Student: The target is the MCM5 C-terminal domain-containing protein from Heracleum sosnowskyi.

Target sequence: MSILVMSSLRARICSSILIRKYCRTVCRPRLSDSAATLLQESYVKIRQLCADIWLVRKAETQIKRRMGIGSHISERRLIDELARMGINDSIVRRALIIMHQRDEVEYKRERRVILRKA

Starting minibinder: GPRERADDAVRRRLERLIRQIRQPPDDTPPEFAEVFRQLLTIAQNVLPIQQAYQAGDAAGLERAKRSLRRALDQVTEPPLAPLRDALRRRFS

Predicted structure:
Amino acid sequence: MSILVMSSLRARICSSILIRKYCRTVCRPRLSDSAATLLQESYVKIRQLCADIWLVRKAETQIKRRMGIGSHISERRLIDELARMGINDSIVRRALIIMHQRDEVEYKRERRVILRKA
Amino acid sequence: GPRERADDAVRRRLERLIRQIRQPPDDTPPEFAEVFRQLLTIAQNVLPIQQAYQAGDAAGLERAKRSLRRALDQVTEPPLAPLRDALRRRFS
Repeated sequence: MSILVMSSLRARICSSILIRKYCRTVCRPRLSDSAATLLQESYVKIRQLCADIWLVRKAETQIKRRMGIGSHISERRLIDELARMGINDSIVRRALIIMHQRDEVEYKRERRVILRKA
Repeated sequence: GPRERADDAVRRRLERLIRQIRQPPDDTPPEFAEVFRQLLTIAQNVLPIQQAYQAGDAAGLERAKRSLRRALDQVTEPPLAPLRDALRRRFS
């Protein structure tokens, strides 16, 4: 399908020097419109974090069940074990970030292991 | 005209965003409350910039920019750092 449906136009197509010049002049976002876009993108990202929160909470619970206080596990093994419970790696990583912010876990870089602190 | 319609669309977009940010879902985690509060403050400081621009109020525009800069200086939540940095560049 051609993107040259020119009636749809100007906001979608930037392919020639003339069109590029036109797009720079006409399509450059207003200062407040670009600010609105940045706000909306941030809001959506934060909402995505919130929408996964019940899965993240479940992951935290399972990490605490798996790891006693003071114990270590490799990052790979933890991810693999939680994946078998239906918790994908992005949720596990988000849970670890939150637990790290609470000082409940620590990432030991030398061995790529997770220490449960609390 | 078309300019006035585009400016009104931006204003209405900002107003919708503010309403959305102000009304979090009932199950919002407590640790995100401050994130939404700071985001709301930022959004509430962007809207007057658009309003002053549309009104042709040059003094109001400069006051609104200063107020936004103060709000950005108060941002502490890590998820908002990219937004803060981008808006600082926009209104520097």

All structures and binding effects here come from computation rather than measurement.

What happens when the binder receives P24D and F32E together?

Tutor: Predicted affinity decreases sharply. The binder's F32, in helix 2, rests against the target's I46, L49 and C50, while loop residue P24 has no steady contact. The mutant cannot be placed on the target with confidence. A charged glutamate on that hydrophobic patch is a plausible cause, but losing the proline could also matter. We keep the starting sequence.

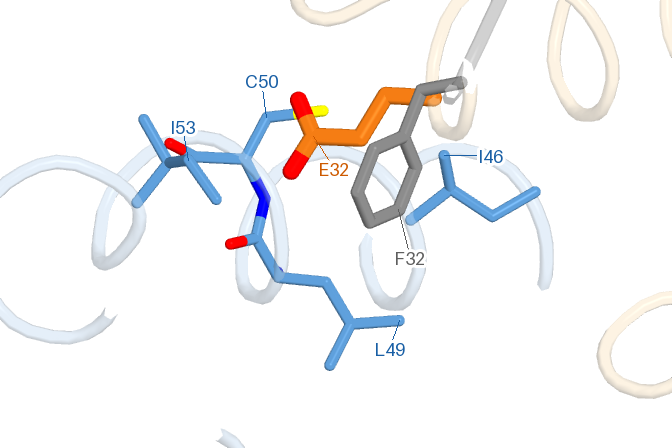
F32E is overlaid on the earlier pose, with the old side chain gray, the new one orange, and target residues I46, L49, C50 and I53 blue. Throughout, dashed lines are the polar contacts of just the one model drawn; the text counts only contacts that most of the models share.

Student: How does P79L fare?

Tutor: It ranks higher and becomes the parent sequence. P79, in binder helix 4, has no lasting contact, whereas leucine reaches the target's I19, Y22 and L49, probably covering hydrophobic surface that proline leaves unused. The pose also shifts: binder P82 meets target C27, while binder V10 leaves target S32 and D33, and binder R13 loses its salt bridge to D33.

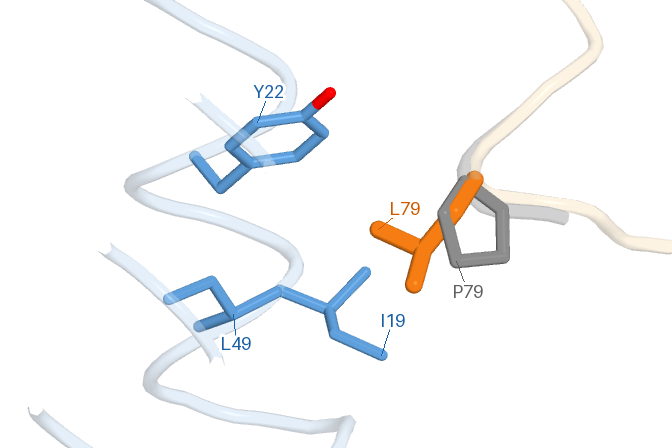
P79L is shown with target I19, Y22 and L49.

Student: What about L83F, in the same helix?

Tutor: That is expected to reduce affinity, so L83 stays. Both side chains lie against the target's L38, L39 and S42, but with phenylalanine the binder moves. Despite new contacts elsewhere, binder L17 loses target L39 and Y43, and binder L79 loses target Y22. The ring may be too bulky to sit here without disturbing other packing.

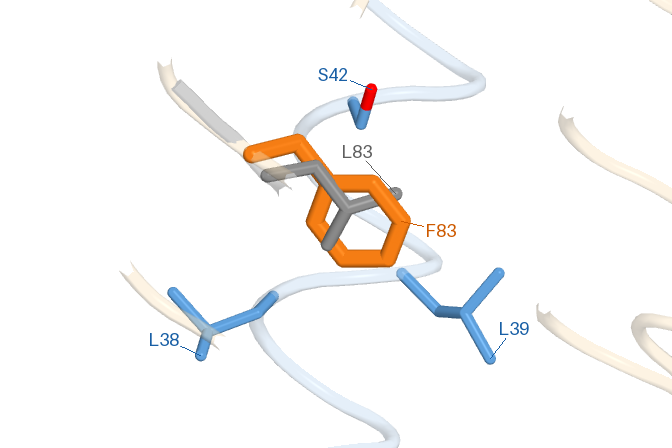
L83F is shown with target L38, L39 and S42.

Student: What does D27N do?

Tutor: Predicted affinity increases, and N27 joins the parent sequence. In the binder loop between helices 1 and 2, D27 forms a salt bridge with target R47 and touches target W54. Asparagine gives up the salt bridge but keeps W54, and binder I42 gains contact with target L39. A neutral amide may be easier to shield from water beside tryptophan, though the contacts don't establish that.

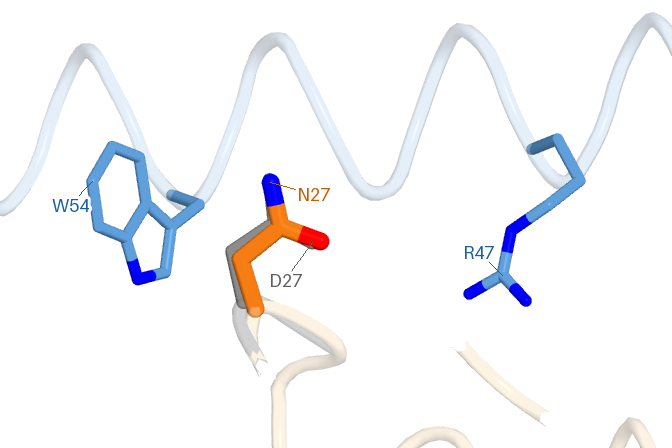
D27N is shown with target R47 and W54.

Student: And reversing that with N27D, alongside E31D?

Tutor: The pair ranks lower and is dropped. Binder residue 27 still touches target W54, but shortening E31, in helix 2, removes its salt bridge to target R57. Binder T28 also loses a hydrogen bond to target R47. Aspartate may be too short at 31, yet the reversal at 27 could account for the decline too.

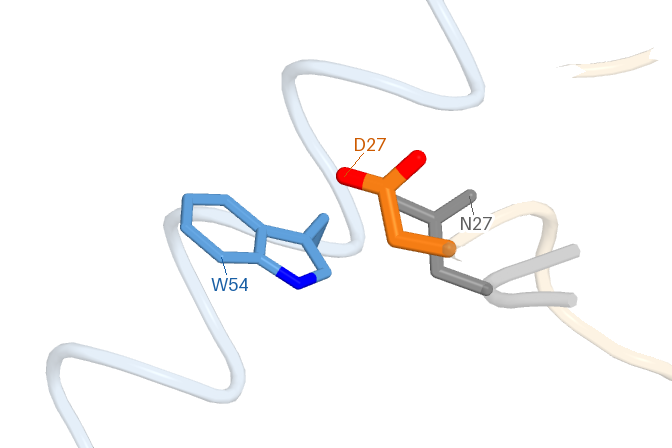
N27D is shown with target W54.

Student: What is the effect of V46D?

Tutor: Predicted affinity is about the same, so we retain valine. In binder helix 2, either residue touches the target's L39. Burying a charge is usually costly, so this tolerance suggests that position 46 remains partly exposed to water.

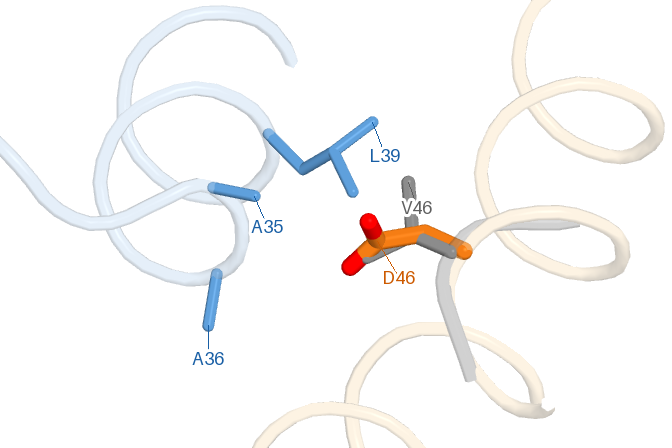
V46D is shown with target A35, A36 and L39.

Student: How about A43V, one turn away?

Tutor: It ranks level with the parent sequence and isn't adopted. Like alanine, valine contacts the target's L39, while binder I42 loses its hold on that residue. The extra bulk may simply trade one hydrophobic contact for another.

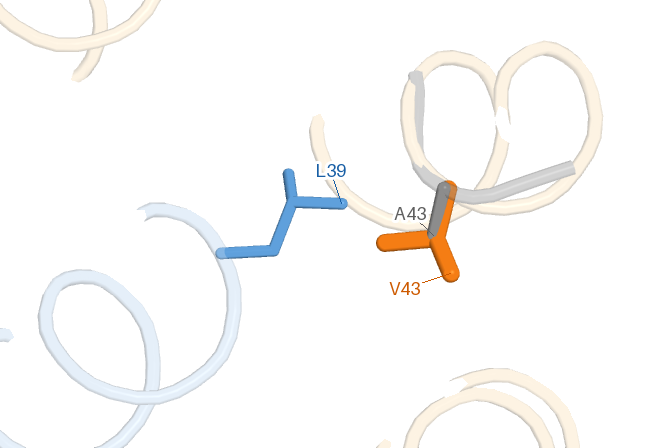
A43V is shown with target L39.

Student: Where does R90I rank?

Tutor: About even, so R90 remains. This arginine in binder helix 4 touches target S34 and hydrogen-bonds to it. Isoleucine cannot make that side-chain bond, but nestles against target L31, S34 and L38. The added packing may offset the lost polar interaction.

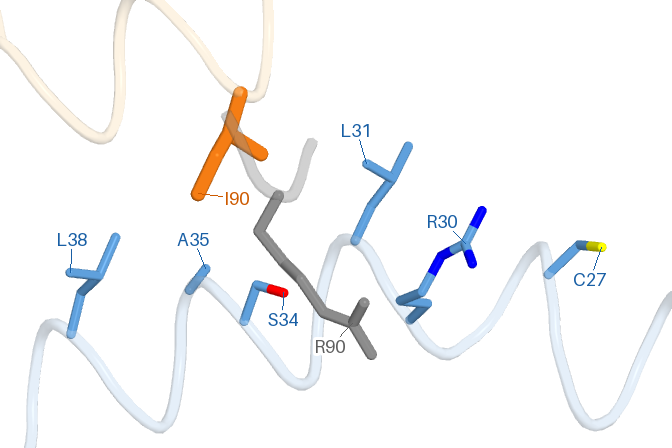
R90I is shown with target C27, R30, L31, S34, A35 and L38.

Student: What comes of K65T?

Tutor: No real change in affinity is predicted, and we keep K65. Neither lysine nor threonine at this site in binder helix 3 holds a contact with the target, which fits the result. Binder V46 picks up target A35 without evident benefit.

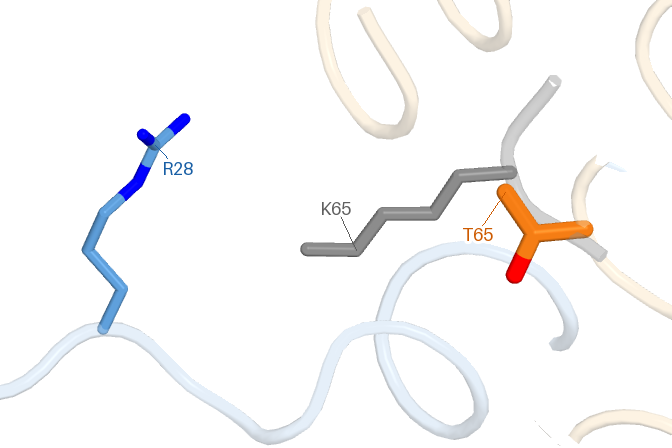
K65T is shown with target R28.

Student: And E4R combined with V10T?

Tutor: The ranking hardly moves, so neither is kept. Both are in binder helix 1, where position 4 has no steady target contact as glutamate or arginine. V10 touches target S32 and D33 in this prediction of the parent sequence, while threonine only grazes target A36. That valine packing appears dispensable, at least in this pairing.

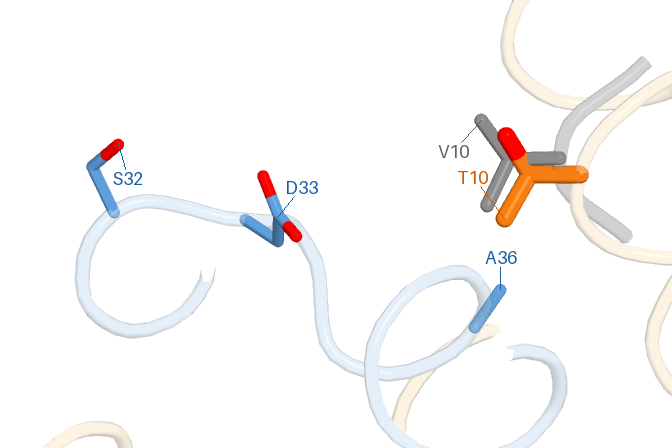
V10T is shown with target S32, D33 and A36.

Student: What does R90N give?

Tutor: Essentially the same predicted affinity, and the parent sequence stands. The binder's arginine contact with target S34 gives way to a hydrogen bond from asparagine to the backbone of target L31. A small polar residue seems to serve about as well as a charged or hydrophobic one.

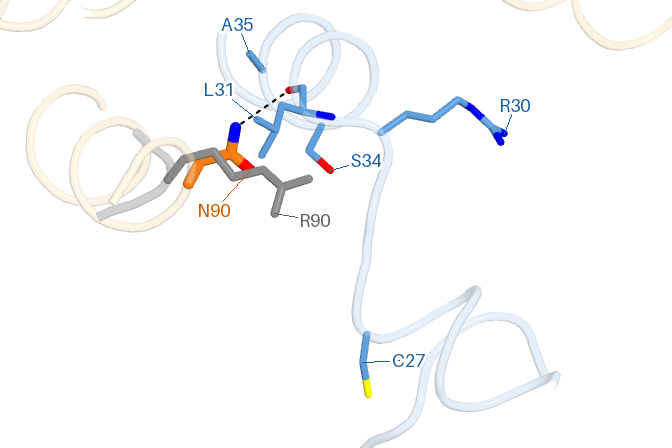
R90N is shown with target C27, R30, L31, S34 and A35.

Student: How does F32T turn out?

Tutor: It is expected to reduce affinity greatly, so F32 stays. The binder's ring spans target I46, L49, C50 and I53, whereas threonine reaches only C50. The hydrogen bond from binder T28 to target R47 disappears too. This single mutation isolates position 32 and, consistent with the mutant carrying F32E, suggests that the patch needs a large hydrophobic side chain.

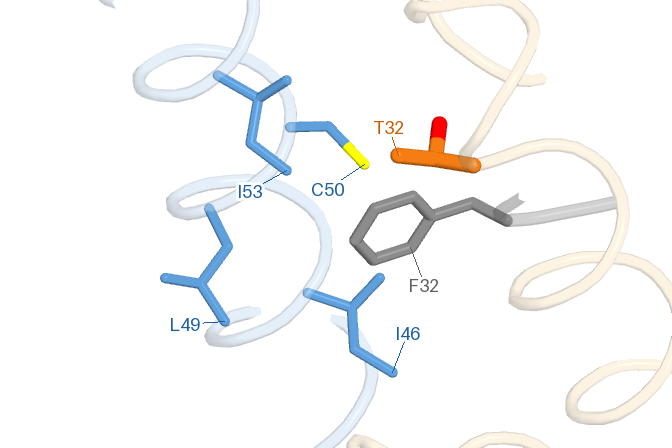
F32T is shown with target I46, L49, C50 and I53.

Student: What about L61V with R90L?

Tutor: This mutant ranks alongside the parent sequence and is set aside. Position 61, in binder helix 3, has no stable target contact before or after. Leucine at 90 swaps the hydrogen bond to target S34 for packing against L31, S34 and A35. Other contacts appear, including binder L87 with target L38, but extra contacts need not improve the ranking.

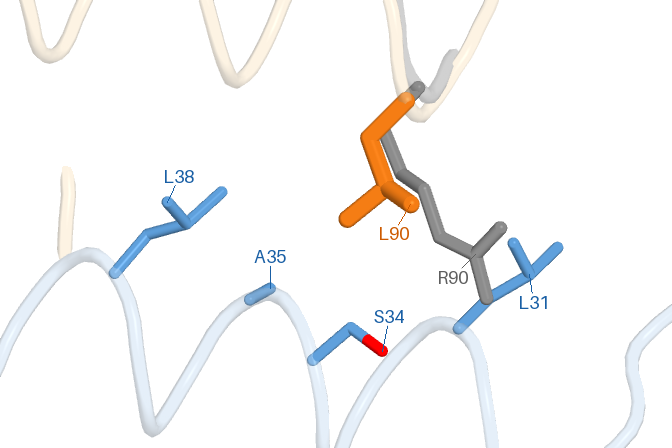
R90L is shown with target L31, S34, A35 and L38.

Student: What happens with P25E?

Tutor: Predicted affinity holds steady, and the mutation isn't taken forward. In the binder's loop, glutamate leans against target R47 as proline does. No salt bridge appears, so placing opposite charges near each other is apparently not enough.

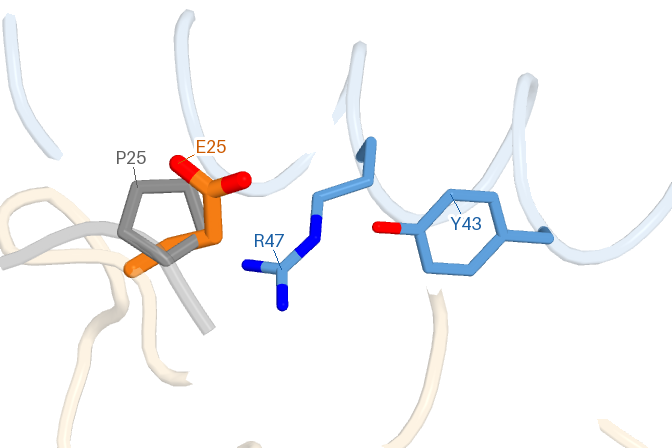
P25E is shown with target Y43 and R47.

Student: And P25K together with T28E?

Tutor: These are expected to enhance affinity, and both enter the parent sequence. Binder K25 keeps the contact with target R47. Where binder T28 hydrogen-bonds to R47, E28 forms a salt bridge and also touches target C50, while binder P29 gains target W54. Glutamate's reach and charge offer a reasonable explanation, but neither mutation is tested alone, so the credit belongs to the pair.

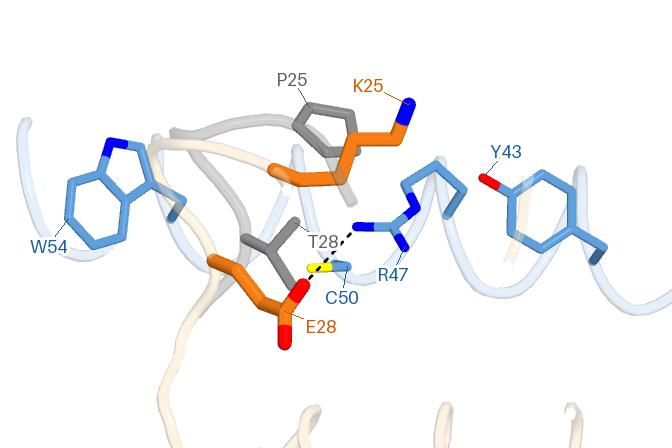
T28E and P25K are shown with target Y43, R47, C50 and W54.

Student: What does R13L change?

Tutor: Little in the ranking, so R13 is retained. In binder helix 1, leucine preserves the packing on target A36 but loses arginine's hydrogen bond to target T37. Binder E31 also gains contact with target R10. The hydrogen bond does not look essential.

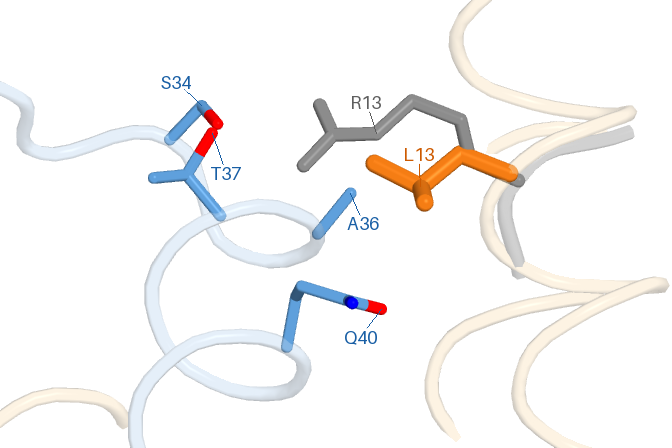
R13L is shown with target S34, A36, T37 and Q40.

Student: How do V10M and L87A do together?

Tutor: They leave predicted affinity much as it is, and neither is adopted. Binder V10 now only brushes target A36, and the longer methionine settles against D33 and A36. In helix 4, alanine loses the contact that binder L87 makes with target A35. A gain and a loss may cancel, or both may be minor.

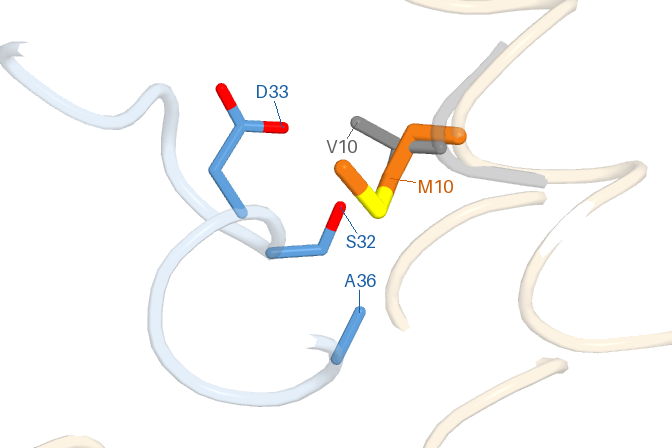
V10M is shown with target S32, D33 and A36.

Student: What is the result for V46Y?

Tutor: It ranks about the same, so valine stays. Tyrosine extends the binder's contact from target L39 to A35 and A36, and binder R13 gains a hydrogen bond to target Q40. However, binder A43 loses target L39 and binder A86 loses target L38. As with aspartate, the position seems accommodating, with no net gain.

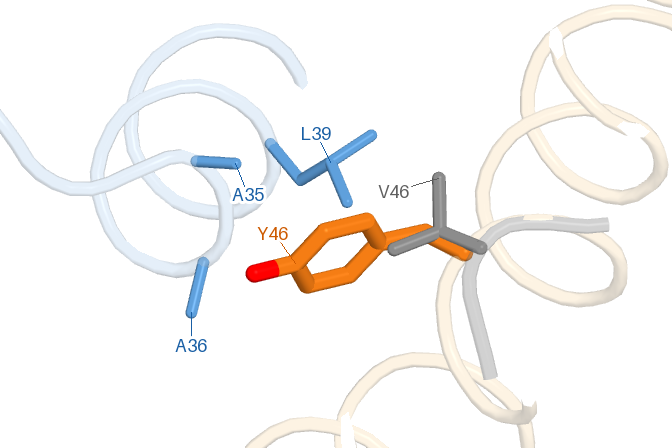
V46Y is shown with target A35, A36 and L39.

Student: Which design is best overall?

Tutor: The one carrying P25K, D27N, T28E and P79L. It ranks far higher than the starting binder, and its interface is predicted with confidence.

Final sequence: GPRERADDAVRRRLERLIRQIRQPKDNEPPEFAEVFRQLLTIAQNVLPIQQAYQAGDAAGLERAKRSLRRALDQVTEPLLAPLRDALRRRFS

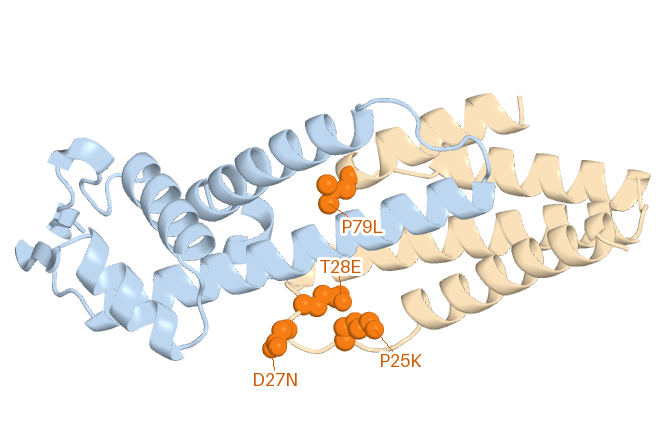
The final complex has the target in pale blue, the binder in pale orange, and side chains that differ from the start as orange spheres.

Student: So what does this target want from a binder?

Tutor: The predictions favor well-fitted hydrophobic side chains: a large one such as binder F32 over target I46, L49, C50 and I53, leucine at 79 against target I19, Y22 and L49, and leucine at 83 against target L38, L39 and S42. Binder L17, I21, F36 and L39 also gather around target Y43, although no mutant tests them.

In the binder's loop, they favor neutral N27 beside target W54, and K25 paired with E28, which forms a salt bridge to target R47. Keeping binder E31 within reach of target R57 looks prudent, though its role isn't isolated. Binder positions 13, 43, 46, 65 and 90 tolerate the substitutions tried without improving.

The predictions argue against a small or charged residue at binder position 32, the bulk of phenylalanine at 83, and aspartates at 27 and 31 together.